Q: A tyrosine stands out from a loop of this target, beside strands that carry a valine and several acidic side chains. The protein is a MalK-like OB fold domain-containing protein from Clostridia, possibly just one domain of it.

Target sequence: MAGFIGSPQMNFFDGELEKKDGKYQLKVGEATVVLGGKAQELLAGKGVGERKVTVGIRPEHIAFAAAPGTDTVSSKVDVSEMMGSEVYLHVNAVGRDVVLRIPTTDLPAEHRAGIPYGTEINFAFRPELIHLFDPETEKNLMY

Starting minibinder, 77 residues: QKYKNFSEGEVQKMWNVFQKYFPMYAPQFPNKEDFIEMFERRFPKYVPEFKRYLRMSEEEFERKFREFWGGFFRHHQ

Predicted complex (target, then binder):
Amino acid sequence: MAGFIGSPQMNFFDGELEKKDGKYQLKVGEATVVLGGKAQELLAGKGVGERKVTVGIRPEHIAFAAAPGTDTVSSKVDVSEMMGSEVYLHVNAVGRDVVLRIPTTDLPAEHRAGIPYGTEINFAFRPELIHLFDPETEKNLMY
Amino acid sequence: QKYKNFSEGEVQKMWNVFQKYFPMYAPQFPNKEDFIEMFERRFPKYVPEFKRYLRMSEEEFERKFREFWGGFFRHHQ
């Protein structure tokens, strides 16, 4: 256990980095995410091949998704912290504890006063804000 | 039984304290069963500590309980 400190600075997932039609894409749980243009340039410049990766993303860089899609991950809410203009969602997704920090207005109106335990929600990664690490060395694969 | 790590009385006591000191979060759980299920799944390494806290005085248990959950919800304090 990581000690007493509150929400994590970054969420981590196991992922697979793939190349399709000349572009890098990332598989995380059920999501397939085409990486942002900067990541495409950096990975190609380093000649990174298809491989297992650790995916990192900060809570505020995850987006609420109103419906499932090819680039979304499904989750179940454990508890929500209503902070006025923002909501901290503690969810279970892909077998992990994950924190989302999203604008309150991104939630359906019925959930803006709190989300019941077990409610299913979807989230997406902002492609330009994804970090990729070597699972073994923990070194950043883009920088 | 219904509770893997705690007696019915222990669960009721934890649930009562949660409702007392965290009324903004307690309504998110329909019942003590869902609350304790979440606690056990998310914080399995703290189960032995809470078993120990439950043997302390009521005042000390409540202090430890509030310290733990207050830390978890720190962003709004």

How does the binder sit on this site?

A: Its second helix and a neighboring loop surround that tyrosine, the target's Tyr117, while aromatic side chains cover the target's Val79 and Glu81. All structures and effects here come from a prediction model's assessment of the interface, with nothing measured in a lab. Each mutant is compared with the template, the best design up to that point.

Q: The binder's loop residue Tyr25 rests against the target's Val79 and Glu81. What does Tyr25→Lys do?

A: It is strongly disfavored by the calculation, and no reliable bound arrangement emerges. Lysine could in principle pair with Glu81, but on this template that apparently cannot make up for the ring's packing.

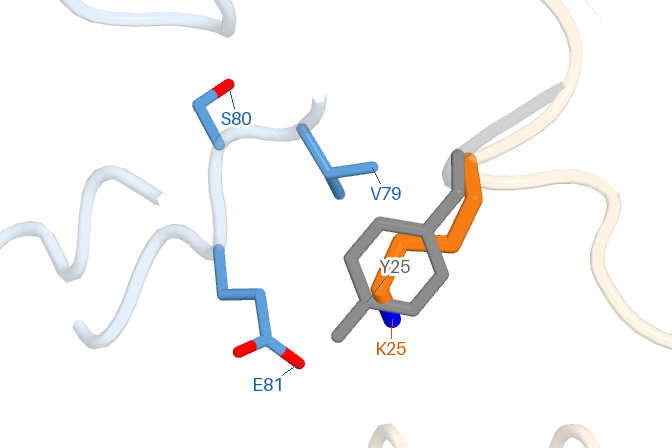
Tyr25→Lys near Val79 and Glu81, with the old side chain gray, the new one orange and target residues blue. Throughout, dashed lines are the polar contacts of just the one model drawn; the text goes by what most predictions agree on, which may be fewer bonds.

Q: In the same loop, Gln28 hydrogen-bonds to the side chain and backbone of the target's Ser80, and pairs backbone to backbone with Tyr117. What about Gln28→Tyr?

A: Predicted binding is weaker. The tyrosine keeps the backbone pairing, packs on the target's Gly114 and Pro116, and hydrogen-bonds to the backbone of Ala113, but the bonds to Ser80 are gone. Glutamine's amide, which both donates and accepts hydrogen bonds, probably suits this spot better.

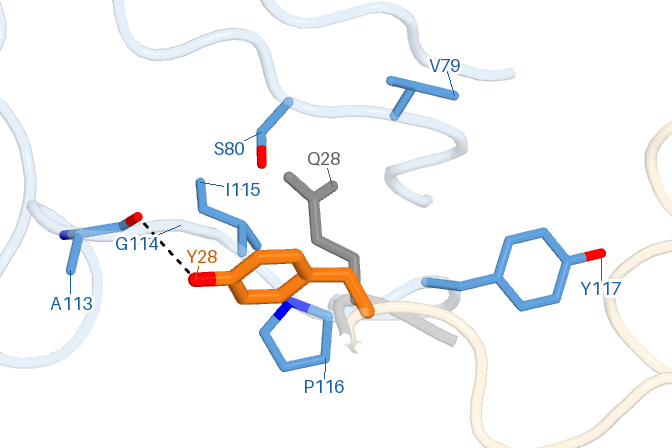
Gln28→Tyr with the target's Ser80, Ala113, Gly114, Pro116 and Tyr117.

Q: Glu37, on the binder's second helix, hydrogen-bonds to the target's Tyr117. How does Glu37→Phe fare?

A: The predicted loss is large, and the model cannot place the binder with confidence. A bulky nonpolar ring may crowd the helix where it meets Tyr117, so the missing hydrogen bond need not be the cause.

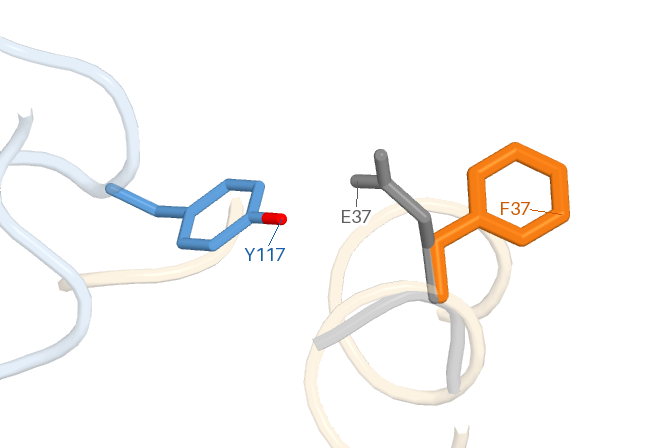
Glu37→Phe by the target's Tyr117, overlaid on the template's pose.

Q: Take Tyr25→His/Met38→Ser. Tyr25 covers the target's Val79 and Glu81, and Met38, on the second helix, lies against its Asp78 and Tyr117.

A: This mutant ranks far lower, with no dependable docking. Both side chains become smaller and more polar, which plausibly thins the packing, though their effects cannot be separated.

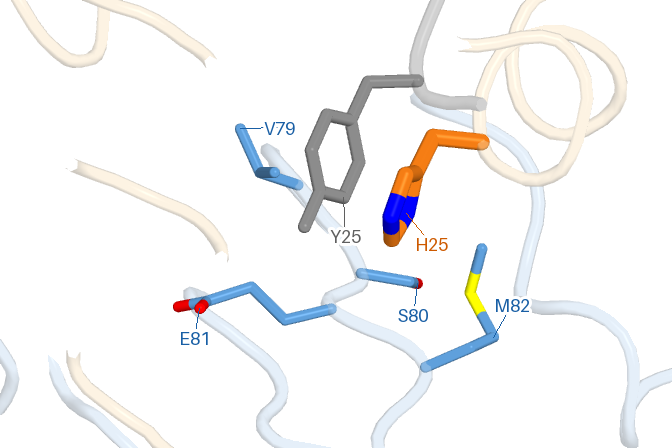
Tyr25→His with the target's Val79, Ser80 and Glu81.

Q: Arg74, in the binder's C-terminal loop, only grazes the target's Glu81. What happens with Arg74→Ile?

A: It brings a predicted gain and becomes the template. Ile74 packs against the target's Ser7, Glu81, Tyr88 and His90, and the backbones of both Ile74 and its neighbor His75 hydrogen-bond to Glu81. A compact, branched hydrophobic side chain seems to settle against the two rings and steady the loop, where the long, flexible arginine found little to hold.

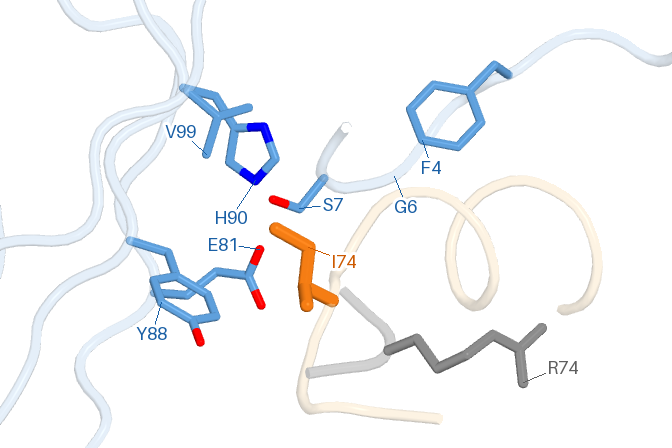
Arg74→Ile among the target's Ser7, Glu81, Tyr88 and His90.

Q: The binder's Asp34 sits against the target's Tyr117, and its Phe73 against Val79 and Glu81. What comes of Asp34→Val/Phe73→Met?

A: A large predicted loss, with the binder's position left uncertain. Valine is a poorer helix former and removes a charge, while methionine replaces a flat ring with a flexible chain. Either could be responsible.

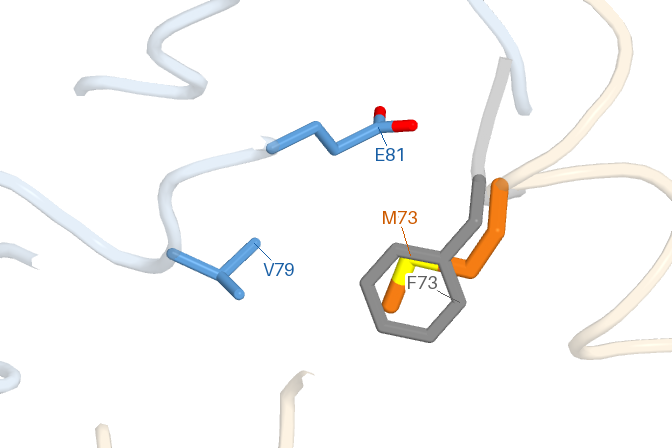
Phe73→Met near the target's Val79 and Glu81, overlaid on the template's pose.

Q: Phe72, on the fourth helix, touches the target's Ile5, Val79 and His90. How does Phe72→Ile compare?

A: It ranks much lower and yields no trustworthy complex. Hydrophobicity alone appears insufficient, perhaps because isoleucine lacks the ring's reach between Val79 and His90.

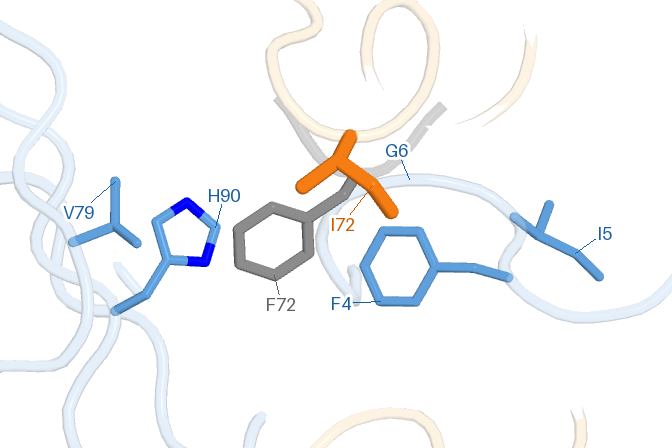
Phe72→Ile with the target's Ile5, Val79 and His90.

Q: Consider Arg41→Lys/Ile74→Gly. The binder's Arg41 forms a salt bridge with the target's Asp78 and a hydrogen bond with Tyr117, while Ile74 nestles against Ser7, Glu81, Tyr88 and His90.

A: The calculation heavily disfavors the pair and finds no clear binding mode. Lysine keeps the charge but lacks arginine's forked hydrogen-bonding group, and glycine removes the side chain at 74 altogether. Both may matter, but neither is isolated.

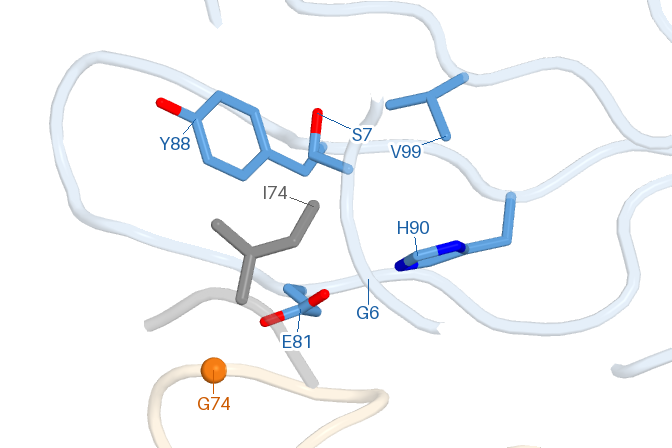
Ile74→Gly near the target's Ser7, Glu81, Tyr88 and His90, overlaid on the template's pose.

Q: The binder's loop residue Phe29 packs on the target's Val79 and Tyr117. What is the effect of Phe29→Ser?

A: Predicted binding is far weaker, and the placement becomes unreliable. The ring spans the target's strand and its tyrosine loop, and a small polar serine probably leaves a gap between them.

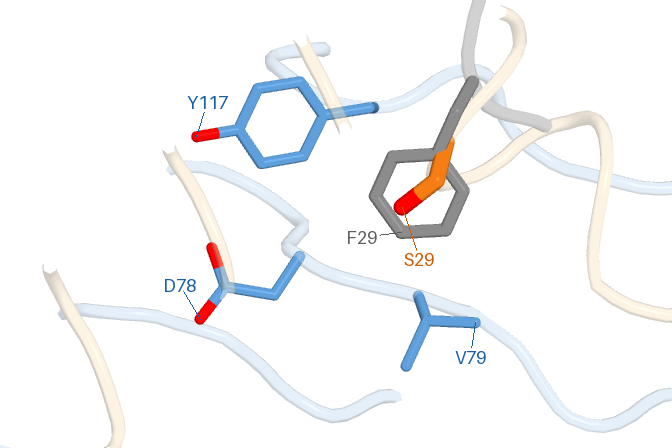
Phe29→Ser near the target's Val79 and Tyr117, overlaid on the template's pose.

Q: And Phe73→Asn, changing only the ring that lies on the target's Val79 and Glu81?

A: That is a large predicted loss, without a settled binding position. A short polar amide is likely a poor substitute for a broad nonpolar face over valine.

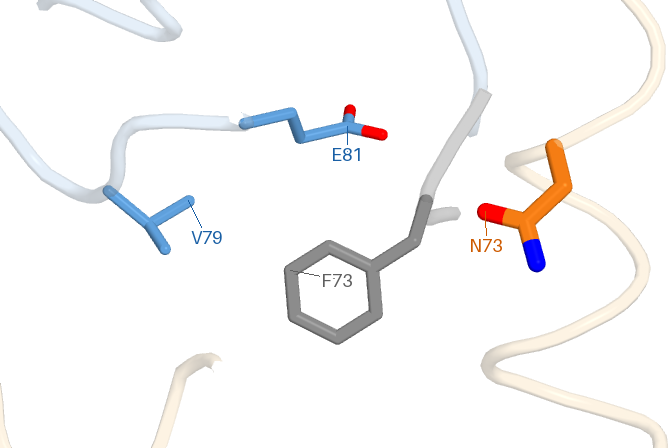
Phe73→Asn near the target's Val79 and Glu81, overlaid on the template's pose.

Q: Arg42, on the second helix, forms salt bridges with the target's Asp78 and Asp97. What about Arg42→Gln/Phe73→His, which also alters that ring over Val79 and Glu81?

A: The mutant ranks far below the template, and no convincing complex forms in the model. Glutamine cannot make salt bridges, and histidine is smaller and more polar than phenylalanine. How the loss divides between them is unknown.

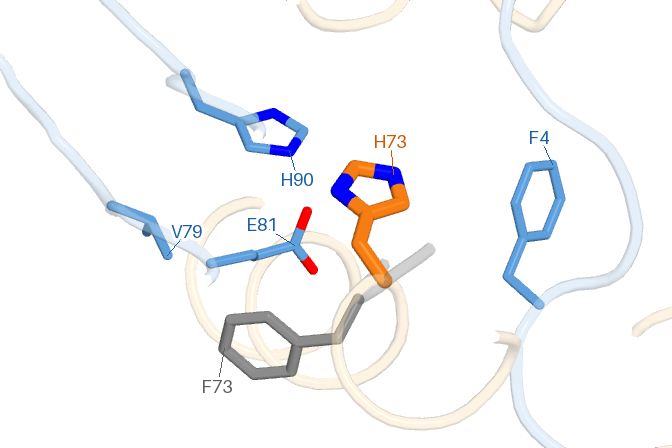
Phe73→His with the target's Val79, Glu81 and His90.

Q: The binder's His75 touches the target's Met83 and bonds to Glu81 through its backbone. Where does His75→Arg land?

A: About level with the template, which keeps histidine. Arginine retains both interactions, and the binder's Ile74 now also reaches Met83. The tolerance makes sense, since a backbone hydrogen bond needs no particular side chain.

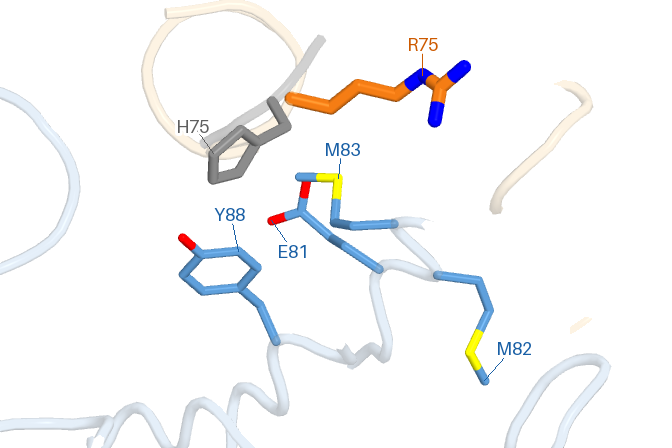
His75→Arg with the target's Glu81, Met83 and Tyr88.

Q: What about Arg42→Gly/Ile74→Ser? Arg42 pairs with the target's Asp78 and Asp97, and Ile74 fits against Ser7, Glu81, Tyr88 and His90.

A: Predicted binding is much weaker, and the model fails to settle on an arrangement. Glycine removes the charge and can loosen a helix, while serine offers little hydrophobic surface. Either change might account for it.

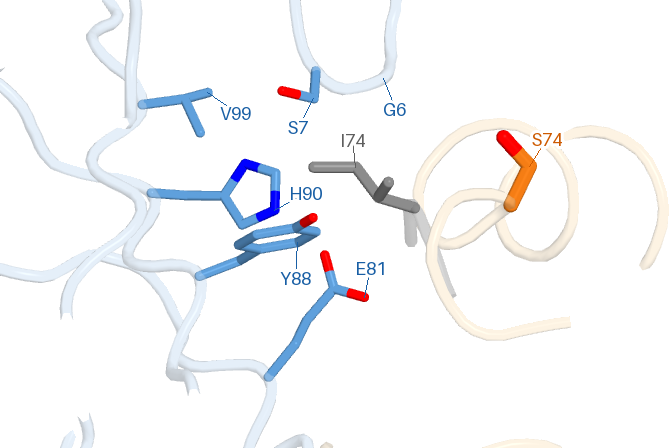
Ile74→Ser near the target's Ser7, Glu81, Tyr88 and His90, overlaid on the template's pose.

Q: Back at the binder's Glu37, with its hydrogen bond to the target's Tyr117, what does Glu37→Gln do?

A: The ranking is essentially unchanged, and the template stays. Gln37 makes no lasting contact with the target, and the binder's Arg41 also loses its bond to Tyr117. Those bonds therefore look dispensable, which suggests that phenylalanine's trouble here is its bulk or nonpolar character.

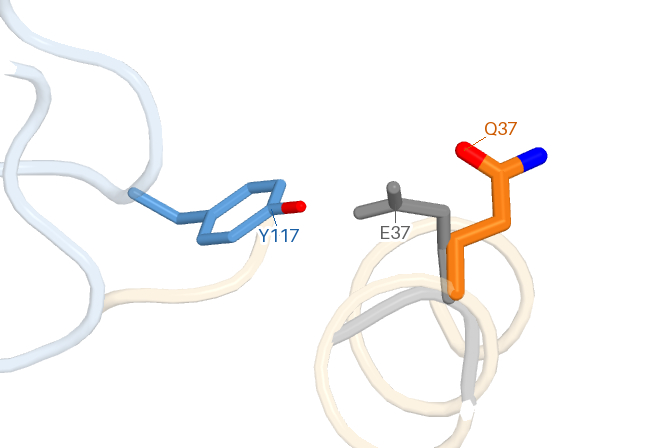
Glu37→Gln beside the target's Tyr117.

Q: Tyr25 still rests on the target's Val79 and Glu81. How does Tyr25→Lys fare now that the template carries Ile74?

A: It is disfavored, though less severely than before. Lys25 packs on both residues and forms a salt bridge with Glu81. Elsewhere, the binder's Phe72 leaves the target's Ile5, Ile74 leaves His90, and His75 loses its backbone bond to Glu81. The lysine may compete with the C-terminal loop for Glu81, so the salt bridge comes at a price.

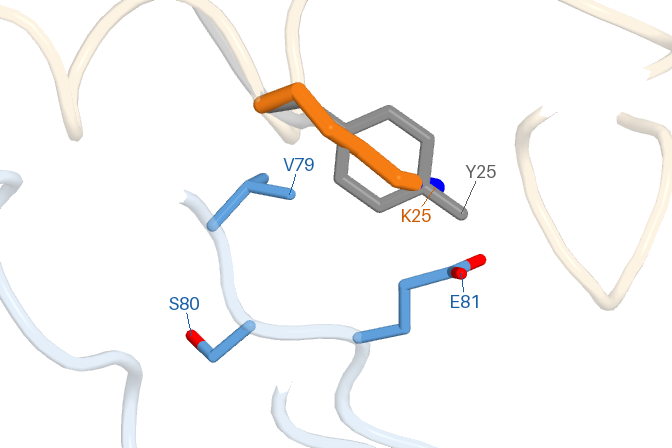
Tyr25→Lys with the target's Val79, Ser80 and Glu81.

Q: The binder's Met38 lies against the target's Asp78 and Tyr117. What comes of Met38→Phe?

A: It is favored by the calculation and becomes the template. Phe38 touches the same residues, and its rigid ring may fit against Tyr117 more snugly. The contacts alone do not explain the gain, since the binder's Arg42 loses its salt bridge to Asp78, and its Phe68 and Phe72 no longer touch the target's Ile5.

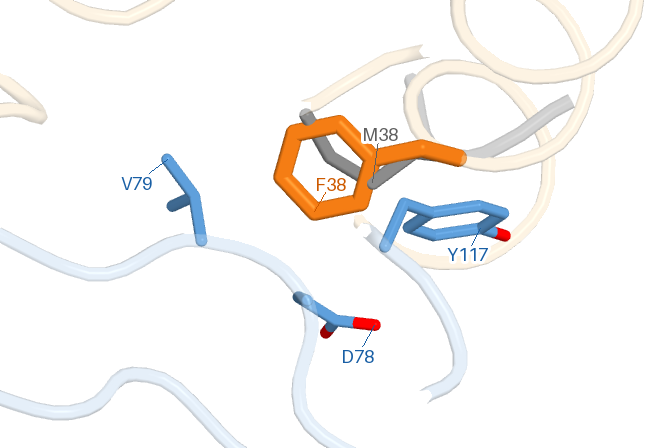
Met38→Phe with the target's Asp78, Val79 and Tyr117.

Q: Tyr25 now hydrogen-bonds to the target's Glu81 as well as packing on it and Val79. Ile74 contacts Glu81, Tyr88 and His90. What about Tyr25→Lys/Ile74→His?

A: The predicted loss is large. The binder shifts, and although Lys25 keeps the packing and makes a salt bridge with Glu81, His74 finds no stable contact. The binder's His75 also lets go of the target's Glu81 and Met83. The C-terminal loop seems to lose its grip, but lysine alone already disturbs it on an earlier template, so histidine cannot take all the blame.

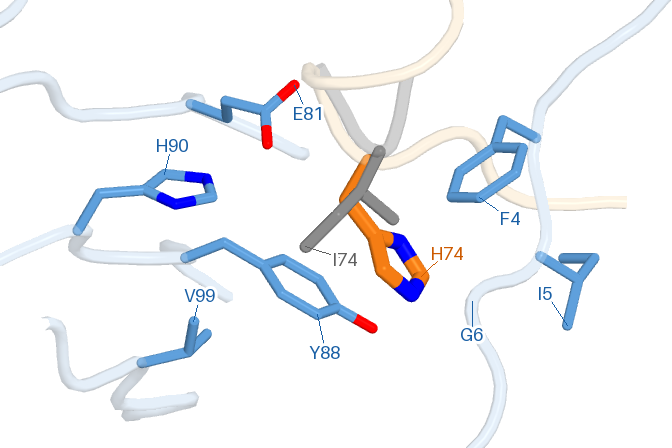
Ile74→His with the target's Glu81, Tyr88 and His90.

Q: The binder's Arg42 packs on the target's Asp97 and forms a salt bridge with it. How does Arg42→Asp do?

A: It ranks far lower, and the bound position is no longer well defined. Reversing the charge removes the salt bridge and probably sets up repulsion from the target's Asp97 and Asp78.

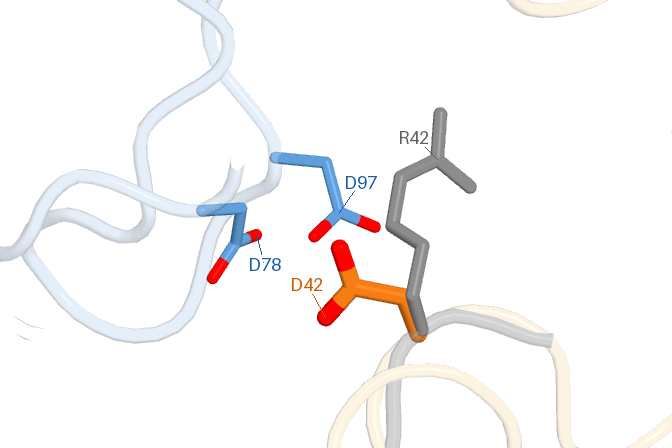
Arg42→Asp near the target's Asp78 and Asp97, overlaid on the template's pose.

Q: Take Tyr25→Glu/Pro30→Lys. Tyr25 packs on the target's Val79 and Glu81 and hydrogen-bonds to the latter, while Pro30, in the same binder loop, has no persistent target contact.

A: Predicted binding is stronger, and both mutations enter the template. Glu25 keeps the packing on Val79 but puts a negative charge near Glu81, which would normally be unfavorable. Lys30 stays clear of the target, and the binder's Gln28 gains packing on the target's Gly114. Replacing proline might let the loop relax, but the contacts give no clear explanation, and neither mutation can be credited alone.

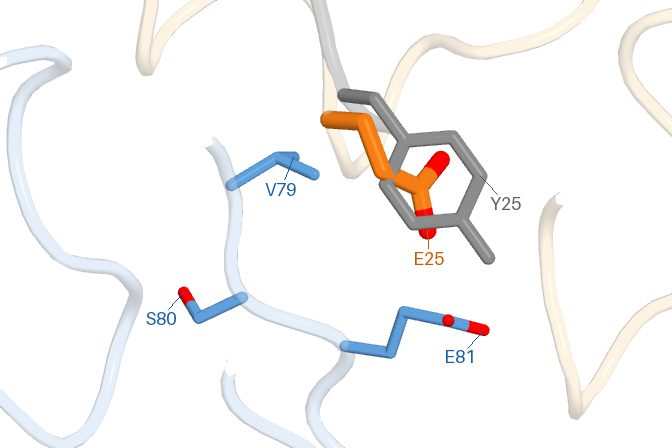
Tyr25→Glu with the target's Val79, Ser80 and Glu81.

Q: Which design comes out best overall?

A: That one, carrying Tyr25→Glu/Pro30→Lys/Met38→Phe/Arg74→Ile. It ranks far above the starting design, and its interface is predicted with confidence.

Final sequence: QKYKNFSEGEVQKMWNVFQKYFPMEAPQFKNKEDFIEFFERRFPKYVPEFKRYLRMSEEEFERKFREFWGGFFIHHQ

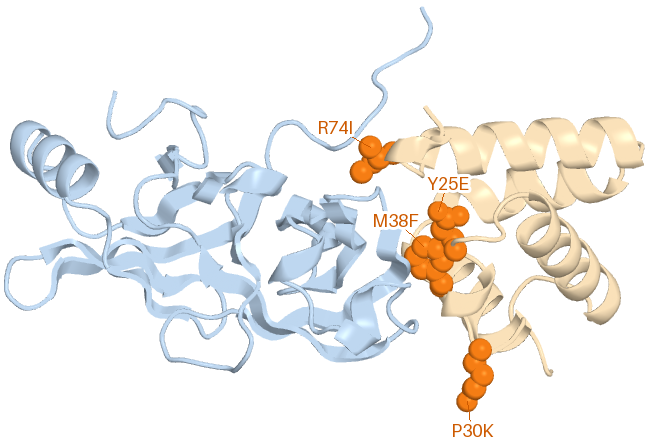
The whole final complex, with the target pale blue, the binder pale orange and side chains that differ from the start as orange spheres.

Q: What does this target want from a binder?

A: The predictions favor phenylalanines at binder positions 29, 72 and 73 around the target's Val79, and another at 38 against Tyr117. They favor a compact hydrophobic isoleucine at 74 against the target's Tyr88 and His90, with the binder's backbone there bonding to Glu81. The polar anchors are Gln28 at the target's Ser80 and Arg42 at Asp97. Arg41 at Asp78 probably helps too, although it is never changed alone.

Position 75 accepts histidine or arginine, and 37 accepts glutamate or glutamine. Position 25 can do without its ring, at least as glutamate alongside Lys30. The calculations argue against smaller or more polar replacements for the phenylalanines, an aromatic ring at 28 or 37, a negative charge at 42, and lysine at 25, even when it forms a salt bridge with the target's Glu81.